Client: The target is a PIN domain-containing protein from Cyanobacteriota: MKVVLDTNIFISGWLWDGRPDQILKLGEIGEINVCASEELLTELAITLSQKKFKLKLQSWGFEVHNLMDGIRNSVEIYSIPKRYFPELRDPNDGIILATAIASQADYIITGDRDLLTLENYENIPILTAIDFLNIYFPGI

The starting nanobody is: QVQLVESGGGLVRTGGSLRLSCAASGSGVKIQVTKWYRQAPGLQREWIATILRYGGKKYASSVEGRFTGSRENEETVYLYLNNLEPEDTAVYYCEVILMGRTPSYWGQGTQVTVSS

Co-folded model of the target and the binder:
Amino acid sequence: MKVVLDTNIFISGWLWDGRPDQILKLGEIGEINVCASEELLTELAITLSQKKFKLKLQSWGFEVHNLMDGIRNSVEIYSIPKRYFPELRDPNDGIILATAIASQADYIITGDRDLLTLENYENIPILTAIDFLNIYFPGI
Amino acid sequence: QVQLVESGGGLVRTGGSLRLSCAASGSGVKIQVTKWYRQAPGLQREWIATILRYGGKKYASSVEGRFTGSRENEETVYLYLNNLEPEDTAVYYCEVILMGRTPSYWGQGTQVTVSS
Repeated sequence: MKVVLDTNIFISGWLWDGRPDQILKLGEIGEINVCASEELLTELAITLSQKKFKLKLQSWGFEVHNLMDGIRNSVEIYSIPKRYFPELRDPNDGIILATAIASQADYIITGDRDLLTLENYENIPILTAIDFLNIYFPGI
Repeated sequence: QVQLVESGGGLVRTGGSLRLSCAASGSGVKIQVTKWYRQAPGLQREWIATILRYGGKKYASSVEGRFTGSRENEETVYLYLNNLEPEDTAVYYCEVILMGRTPSYWGQGTQVTVSS
């Protein structure tokens, strides 16, 4: 099962006990394959470079690039074409859709209301972490 | 009350291997960050590794390529010590940060002795 996670799922899973943490655990144990693109990873690195996240990583003895190296080793990386998504207000949401198409993902997992309002894109369902887990891993 | 226990130390010959364990006990504990340190007699405590809950690992240059950290489960982290040298002789400590809790926790240490 291939999934694409938005950057907030990664960050929330790293920082808090909850549904995003459970998604990351499924990736770690090989129950799901987390798919990314260089563009998605660049967006994640930019977000982690914000002062509040950077200071937290530094308190653990990490720079952003150390964390990103670990993430790169835990995901499948796909090349995506540059693409315009007129349906979207945020061009970074377009990166998530393009990554899902290029990887032939089974699901997109996000908390972004703009993406969730689409319900699916090119037959790839867009779900919250809660809905994904309740449907496919209900014993969690 | 949270307690942290290191184990797995011992006596090993040069070139040998050990697996250290860092185990947290308590209701609902989840390790978020594990930091490993060592202290040889008469020296200051040296940071050697940090293992994040997911993906991120960082090592001191003195041990990189020889030592590997891994998370076993929510309460336990391992440090694999390979190709041990006499200079690795020290007391090894773990410090953990638990999810949802502020203070870090320390164990009492486990002795590693590498003979020629």

Consultant: All structures and effects on binding discussed here are computed, not measured.

Client: Numbering each chain sequentially, the first trial is Gly56Tyr in the binder's CDR2. What happens?

Consultant: Gly56 only grazes target Trp14 and Phe62. The substitution is predicted to destabilize the complex, so the start remains the parent, the design we build on. Tyrosine lies against target Phe62, Asn66 and Asp69 and hydrogen-bonds to Asn66. These added contacts don't explain the loss.

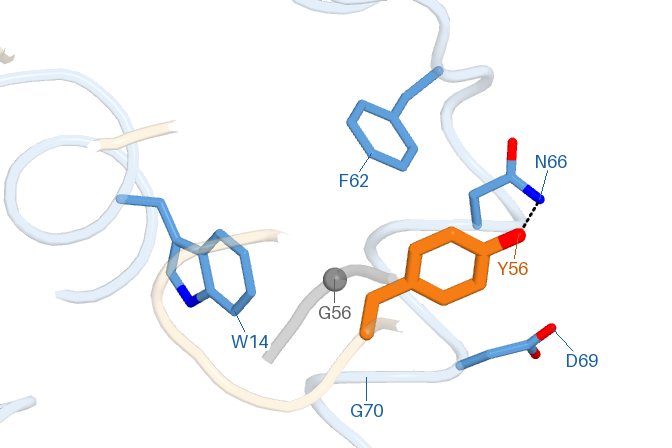
Gly56Tyr, with the old residue gray, the new one orange, and target residues including Phe62, Asn66 and Asp69 blue. Throughout, dashed lines are the polar contacts of just the one model drawn; the text goes by what most predictions agree on, which may be fewer bonds.

Client: What about Lys30Ser in CDR1 with Gly55Glu in CDR2?

Consultant: Lys30 forms a salt bridge with target Asp17, while Gly55 brushes target Gly70. The calculation disfavors the pair, and the parent stays. The variant cannot be placed reliably, but serine could not preserve that salt bridge, which is one plausible cost.

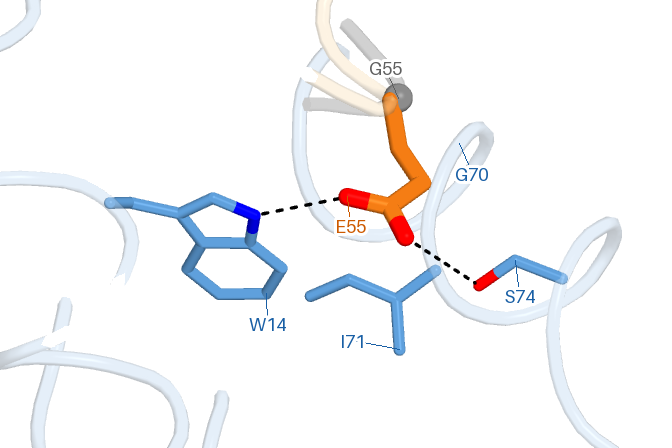
Gly55Glu beside target Trp14, Gly70, Ile71 and Ser74.

Client: And changing both glycines, with Gly55Asn and Gly56Ile?

Consultant: Neither makes more than a glancing contact with the target. This trial is predicted to stabilize the complex and becomes the parent. Ile56 nestles against target Trp14, Phe62, Leu67 and Gly70, whereas Asn55 just reaches target Glu28. Covering that hydrophobic patch probably helps, though the substitutions aren't tested separately.

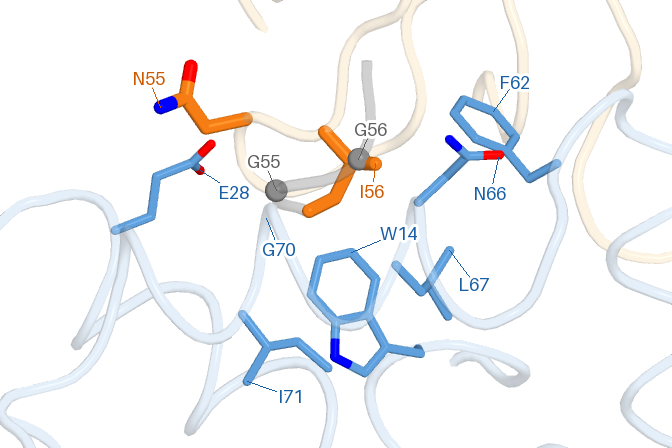
Gly56Ile and Gly55Asn with target Trp14, Glu28, Phe62, Leu67 and Gly70.

Client: How do Val33Tyr in CDR1 and Tyr54Asp in CDR2 fare?

Consultant: Val33 rests on target Trp60. Tyr54 touches target Trp14, Leu24, Lys25 and Glu28 and hydrogen-bonds to Asp21. The pair is strongly disfavored and dropped, with no dependable model of its contacts. Aspartate may be repelled by target Asp21 and Glu28, and tyrosine may crowd Trp60.

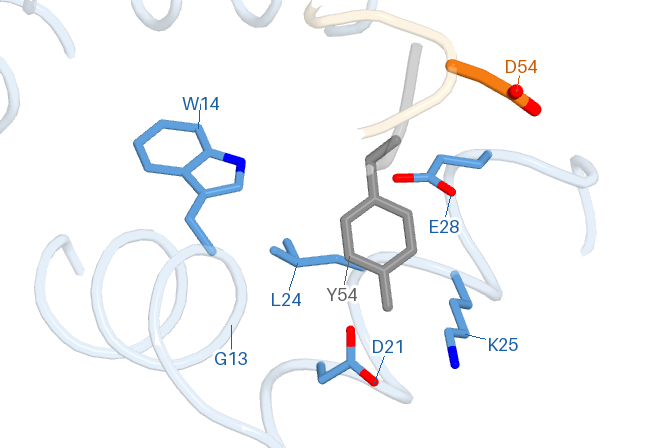
Tyr54Asp among target Trp14, Asp21, Leu24, Lys25 and Glu28.

Client: What if Tyr54Lys is combined with Arg53Phe next door?

Consultant: Tyr54 has those same contacts, and Arg53 forms a salt bridge with target Asp21. The prediction is a large destabilization, so neither is kept. The new geometry is uncertain, but replacing both partners of Asp21 at once could loosen the loop's hold.

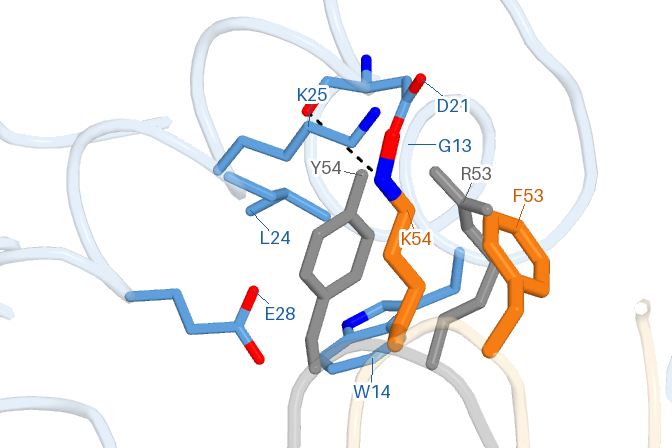
Tyr54Lys and Arg53Phe near target Trp14, Asp21, Lys25 and Glu28.

Client: How about two conservative CDR2 substitutions, Thr50Val and Ile56Leu?

Consultant: Thr50 leans on target Phe62, and Ile56 covers the hydrophobic patch. Together they are disfavored by the calculation, leaving the parent unchanged. Val50 still meets Phe62, while Leu56 keeps target Trp14, Phe62 and Leu67 but trades Gly70 for Asn66. Isoleucine's branching may fit better, or threonine's hydroxyl may matter.

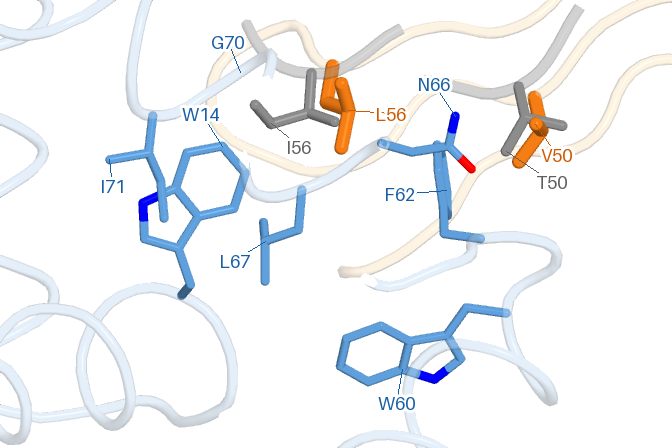
Ile56Leu and Thr50Val with target Trp14, Phe62, Asn66, Leu67 and Gly70.

Client: What does Arg53Phe do alone?

Consultant: Arg53 pairs with target Asp21, and replacing it is predicted to destabilize the complex, so arginine stays. Phenylalanine settles against target Trp14, but that aromatic contact apparently cannot repay the lost salt bridge. The penalty was larger with Tyr54Lys included, suggesting that lysine added its own cost.

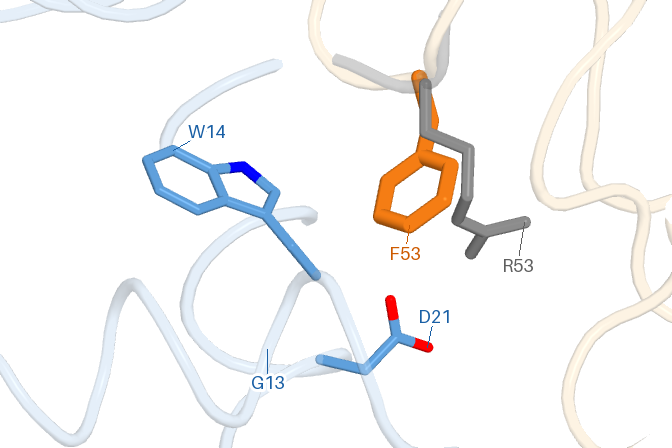
Arg53Phe beside target Gly13, Trp14 and Asp21.

Client: And Tyr54Gln by itself?

Consultant: Tyr54 spans target Trp14, Leu24, Lys25 and Glu28, with hydrogen bonds to the side chain and backbone of Asp21. The calculation favors glutamine, which joins the parent. Gln54 touches only Glu28, binder Ile56 leaves target Gly70, and binder Arg71 loses its salt bridge to Glu28. However, binder Arg53 gains contacts with target Trp14 and Leu24 and a hydrogen bond to the Gly13 backbone. Removing the ring probably gives this neighbor room to settle in.

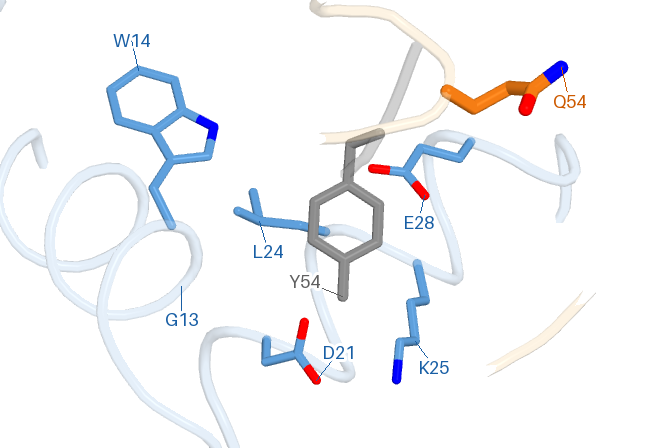
Tyr54Gln with target Gly13, Trp14, Asp21, Leu24 and Glu28.

Client: What comes of Ile51Val with Leu52Asp, also in CDR2?

Consultant: Ile51 hardly reaches target Phe62, but Leu52 sits against target Trp60, Phe62 and Leu67. This trial is predicted to destabilize the complex greatly and is discarded. Val51 has no consistent contact. Asp52 hydrogen-bonds to target Trp14 and keeps Phe62, but loses Trp60 and Leu67. Binder Arg53 and Gln54 gain hydrogen bonds to the target backbone, yet Arg53 loses its packing. Burying a charge among hydrophobic residues is the likely problem.

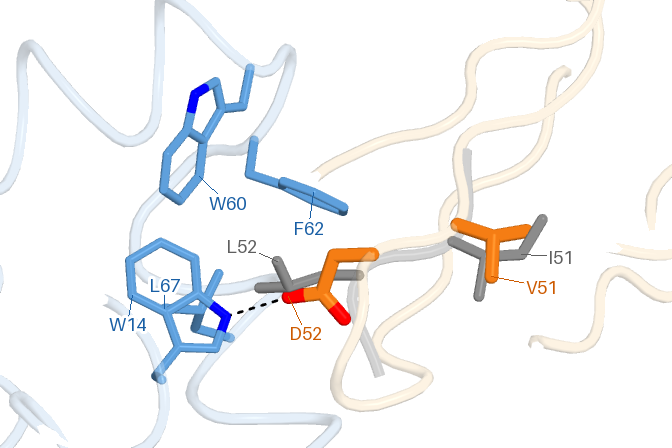
Leu52Asp and Ile51Val with target Trp14, Trp60, Phe62 and Leu67.

Client: How does Thr50Met do alongside Met99Lys in CDR3?

Consultant: Thr50 contacts target Phe62, and Met99 contacts target Asp17. The pair is predicted to stabilize the complex, and both are carried forward. Met50 covers target Gly61 as well as Phe62. Lys99 keeps Asp17 and adds a salt bridge to target Asp21, despite the nearby positive charge of target Lys25. Binder Val33 also gains Phe62, while binder Lys35 and Arg53 hydrogen-bond to the backbones of target Trp60 and Asp21, respectively. Packing and charge pairing may both contribute.

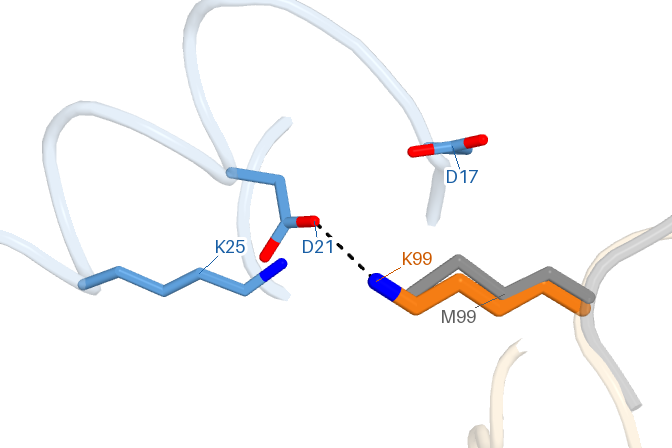
Met99Lys near target Asp17, Asp21 and Lys25.

Client: From that parent, what about Leu52Tyr and Lys99Arg?

Consultant: Leu52 occupies the hydrophobic patch, and Lys99 bridges to target Asp21. The calculation strongly disfavors the combination, so the parent stands. Arg99 forms salt bridges with target Asp17 and Asp21, but binder Lys30 loses its own to Asp17. Likewise, Tyr52 hydrogen-bonds to the target Trp14 backbone as binder Gln32 loses that bond, and it misses target Leu67. The newcomers seem to displace existing interactions.

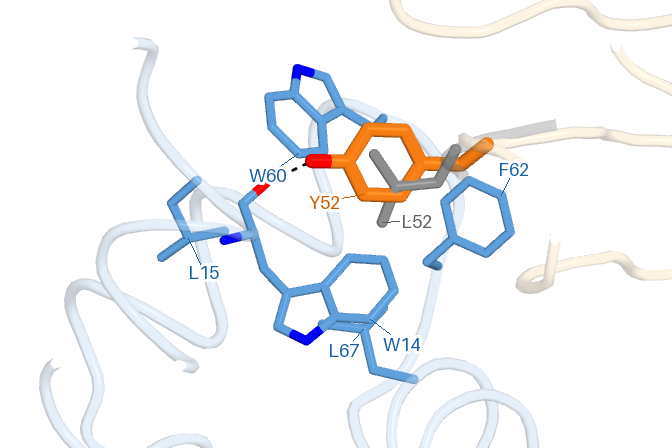
Leu52Tyr among target Trp14, Leu15, Trp60, Phe62 and Leu67.

Client: And Met50Leu with Ile56Ala?

Consultant: Met50 lies on target Gly61 and Phe62, and Ile56 on target Trp14, Phe62 and Leu67. A large destabilization is predicted, and neither is adopted. Leu50 retains its partners, but Ala56 merely skims Phe62. Binder Val33 also loses Phe62, and binder Lys35 its hydrogen bond to target Trp60. Alanine is probably too small for the patch, although Leu50 may share the blame.

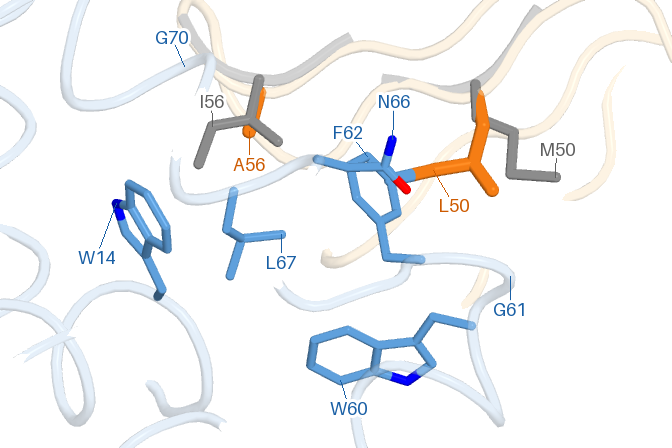
Met50Leu and Ile56Ala with target Trp14, Trp60, Gly61, Phe62 and Leu67.

Client: What is the effect of Asn55Tyr?

Consultant: In this parent, Asn55 touches and hydrogen-bonds to target Ser74. Tyrosine is disfavored by the calculation, so asparagine remains. The ring reaches target Glu28, Gly70 and Ser74 without that hydrogen bond, and binder Lys99 slips off target Asp17. A small polar partner for Ser74 may be worth more than broader contact.

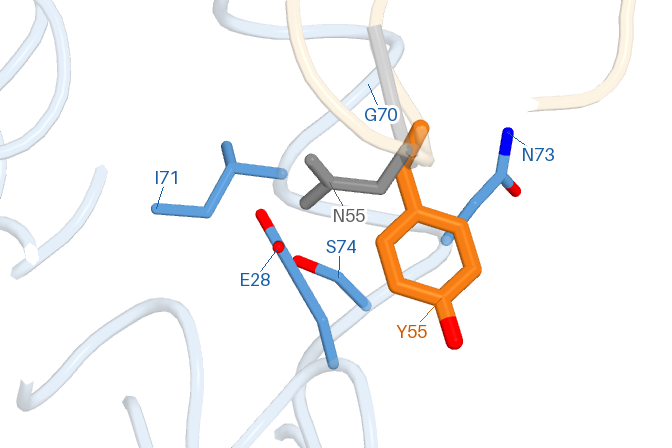
Asn55Tyr beside target Glu28, Gly70 and Ser74.

Client: How about Ile51Leu?

Consultant: Ile51 has only marginal contact with target Phe62. The substitution is predicted to destabilize the complex and is set aside. Leucine is just as peripheral, and the shifts elsewhere, such as binder Ile56 reaching target Asn66, offer no clear explanation. Ile51 might support the loop's shape.

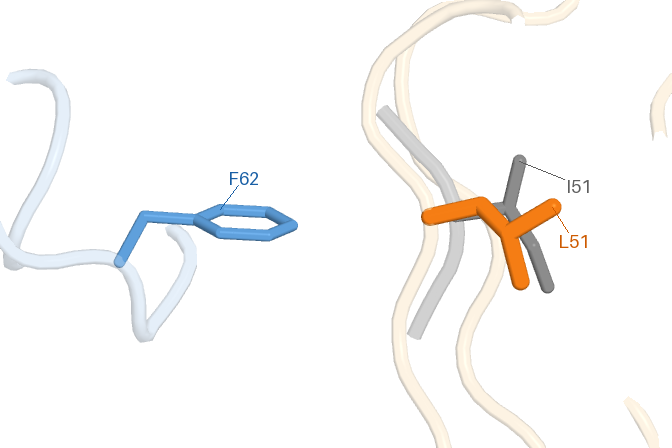
Ile51Leu near target Phe62.

Client: What happens on reversing a charge with Lys99Glu?

Consultant: Lys99 touches target Asp17 and pairs with Asp21, close to Lys25. Glutamate is heavily disfavored by the calculation, and lysine is retained. Glu99 hydrogen-bonds to the Asp17 backbone but brings a negative charge beside that acid and forfeits the salt bridge. Binder Val33 and Arg53 lose some packing too. This single substitution suggests that the target's acids matter more here than its Lys25.

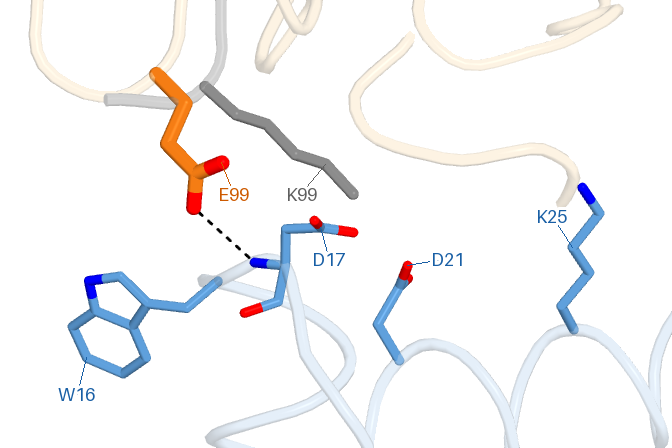
Lys99Glu with target Trp16, Asp17, Asp21 and Lys25.

Client: What about aromatics in CDR1, Gln32Tyr and Lys35Trp?

Consultant: Gln32 hydrogen-bonds to the target Trp14 backbone and rests on target Trp60, whose backbone bonds to Lys35. The pair is predicted to destabilize the complex markedly, so the parent holds. Tyr32 bonds instead to the backbones of target Leu15 and Trp16, and Trp35 keeps the Trp60 bond. Both rings contact Trp60, but binder Ile97 loses it, and binder Val33 loses target Phe62. The extra bulk may push these neighbors away.

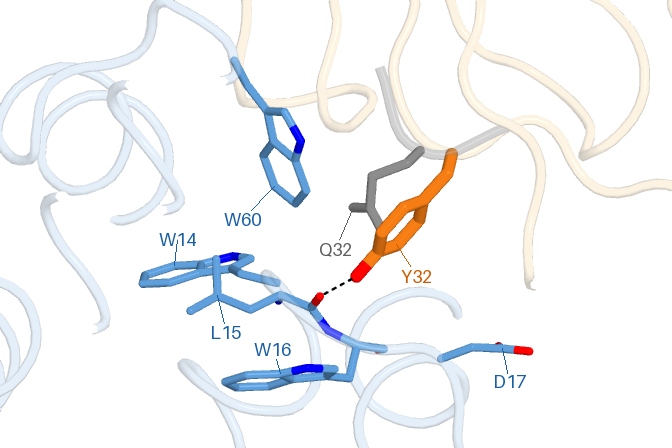
Gln32Tyr beside target Trp14, Leu15, Trp16 and Trp60.

Client: And Arg53Gln with Ile56Phe?

Consultant: Arg53 now forms salt bridges with target Asp21 and Glu28, hydrogen-bonds to the Gly13 and Asp21 backbones, and lies along Trp14 and Leu24. Ile56 meets target Trp14, Phe62 and Leu67. The calculation strongly disfavors this trial, and it is not kept. No trustworthy arrangement emerges, but glutamine cannot make salt bridges, and phenylalanine may be too bulky.

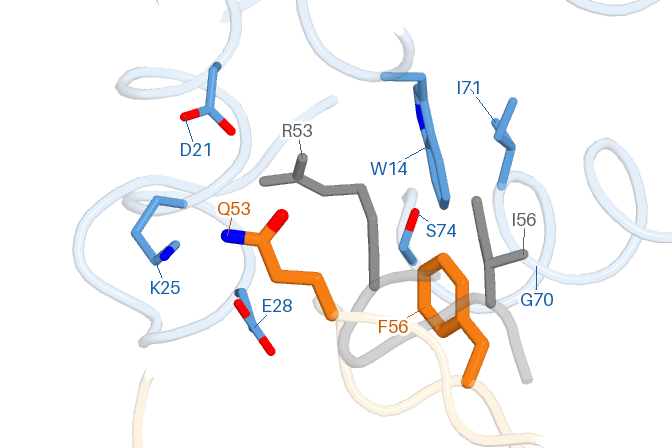
Arg53Gln and Ile56Phe with target Trp14, Asp21, Glu28 and Gly70.

Client: Which design is best overall?

Consultant: The one carrying Thr50Met, Tyr54Gln, Gly55Asn, Gly56Ile and Met99Lys. The calculation favors it far above the start, and its interface is modelled with confidence: QVQLVESGGGLVRTGGSLRLSCAASGSGVKIQVTKWYRQAPGLQREWIAMILRQNIKKYASSVEGRFTGSRENEETVYLYLNNLEPEDTAVYYCEVILKGRTPSYWGQGTQVTVSS

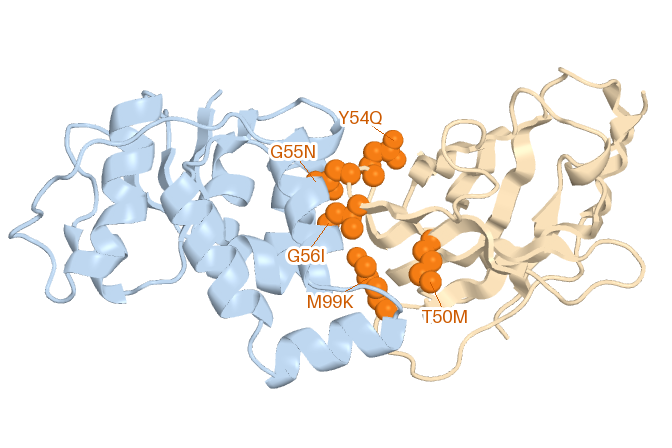
The final complex, with the target pale blue, the binder pale orange and side chains that differ from the start as orange spheres.

Client: So what does this target want from a binder?

Consultant: The predictions favor aliphatic side chains over the target's Trp14, Trp60, Phe62 and Leu67, supplied by binder Val33, Met50, Leu52, Ile56 and Ile97. Fit appears important: tyrosine at binder position 56 is disfavored, as are paired substitutions placing alanine, leucine or phenylalanine there, or aspartate or tyrosine at 52.

They also favor positive charges facing the target's Asp17, Asp21 and Glu28, provided by binder Lys30, Arg53 and Lys99, with a neutral Gln54 that seems to leave Arg53 room. Binder Gln32, Lys35 and Lys58 hydrogen-bond to the target backbone, and binder Asn55 to target Ser74. Binder Ile51 is preferred to leucine despite its scant contact.

The predictions argue against an acid at binder position 99 and, less directly, at 52, 54 and 55. They also discourage new aromatic rings at the positions tried: every trial introducing one is disfavored, even when the ring makes additional contacts.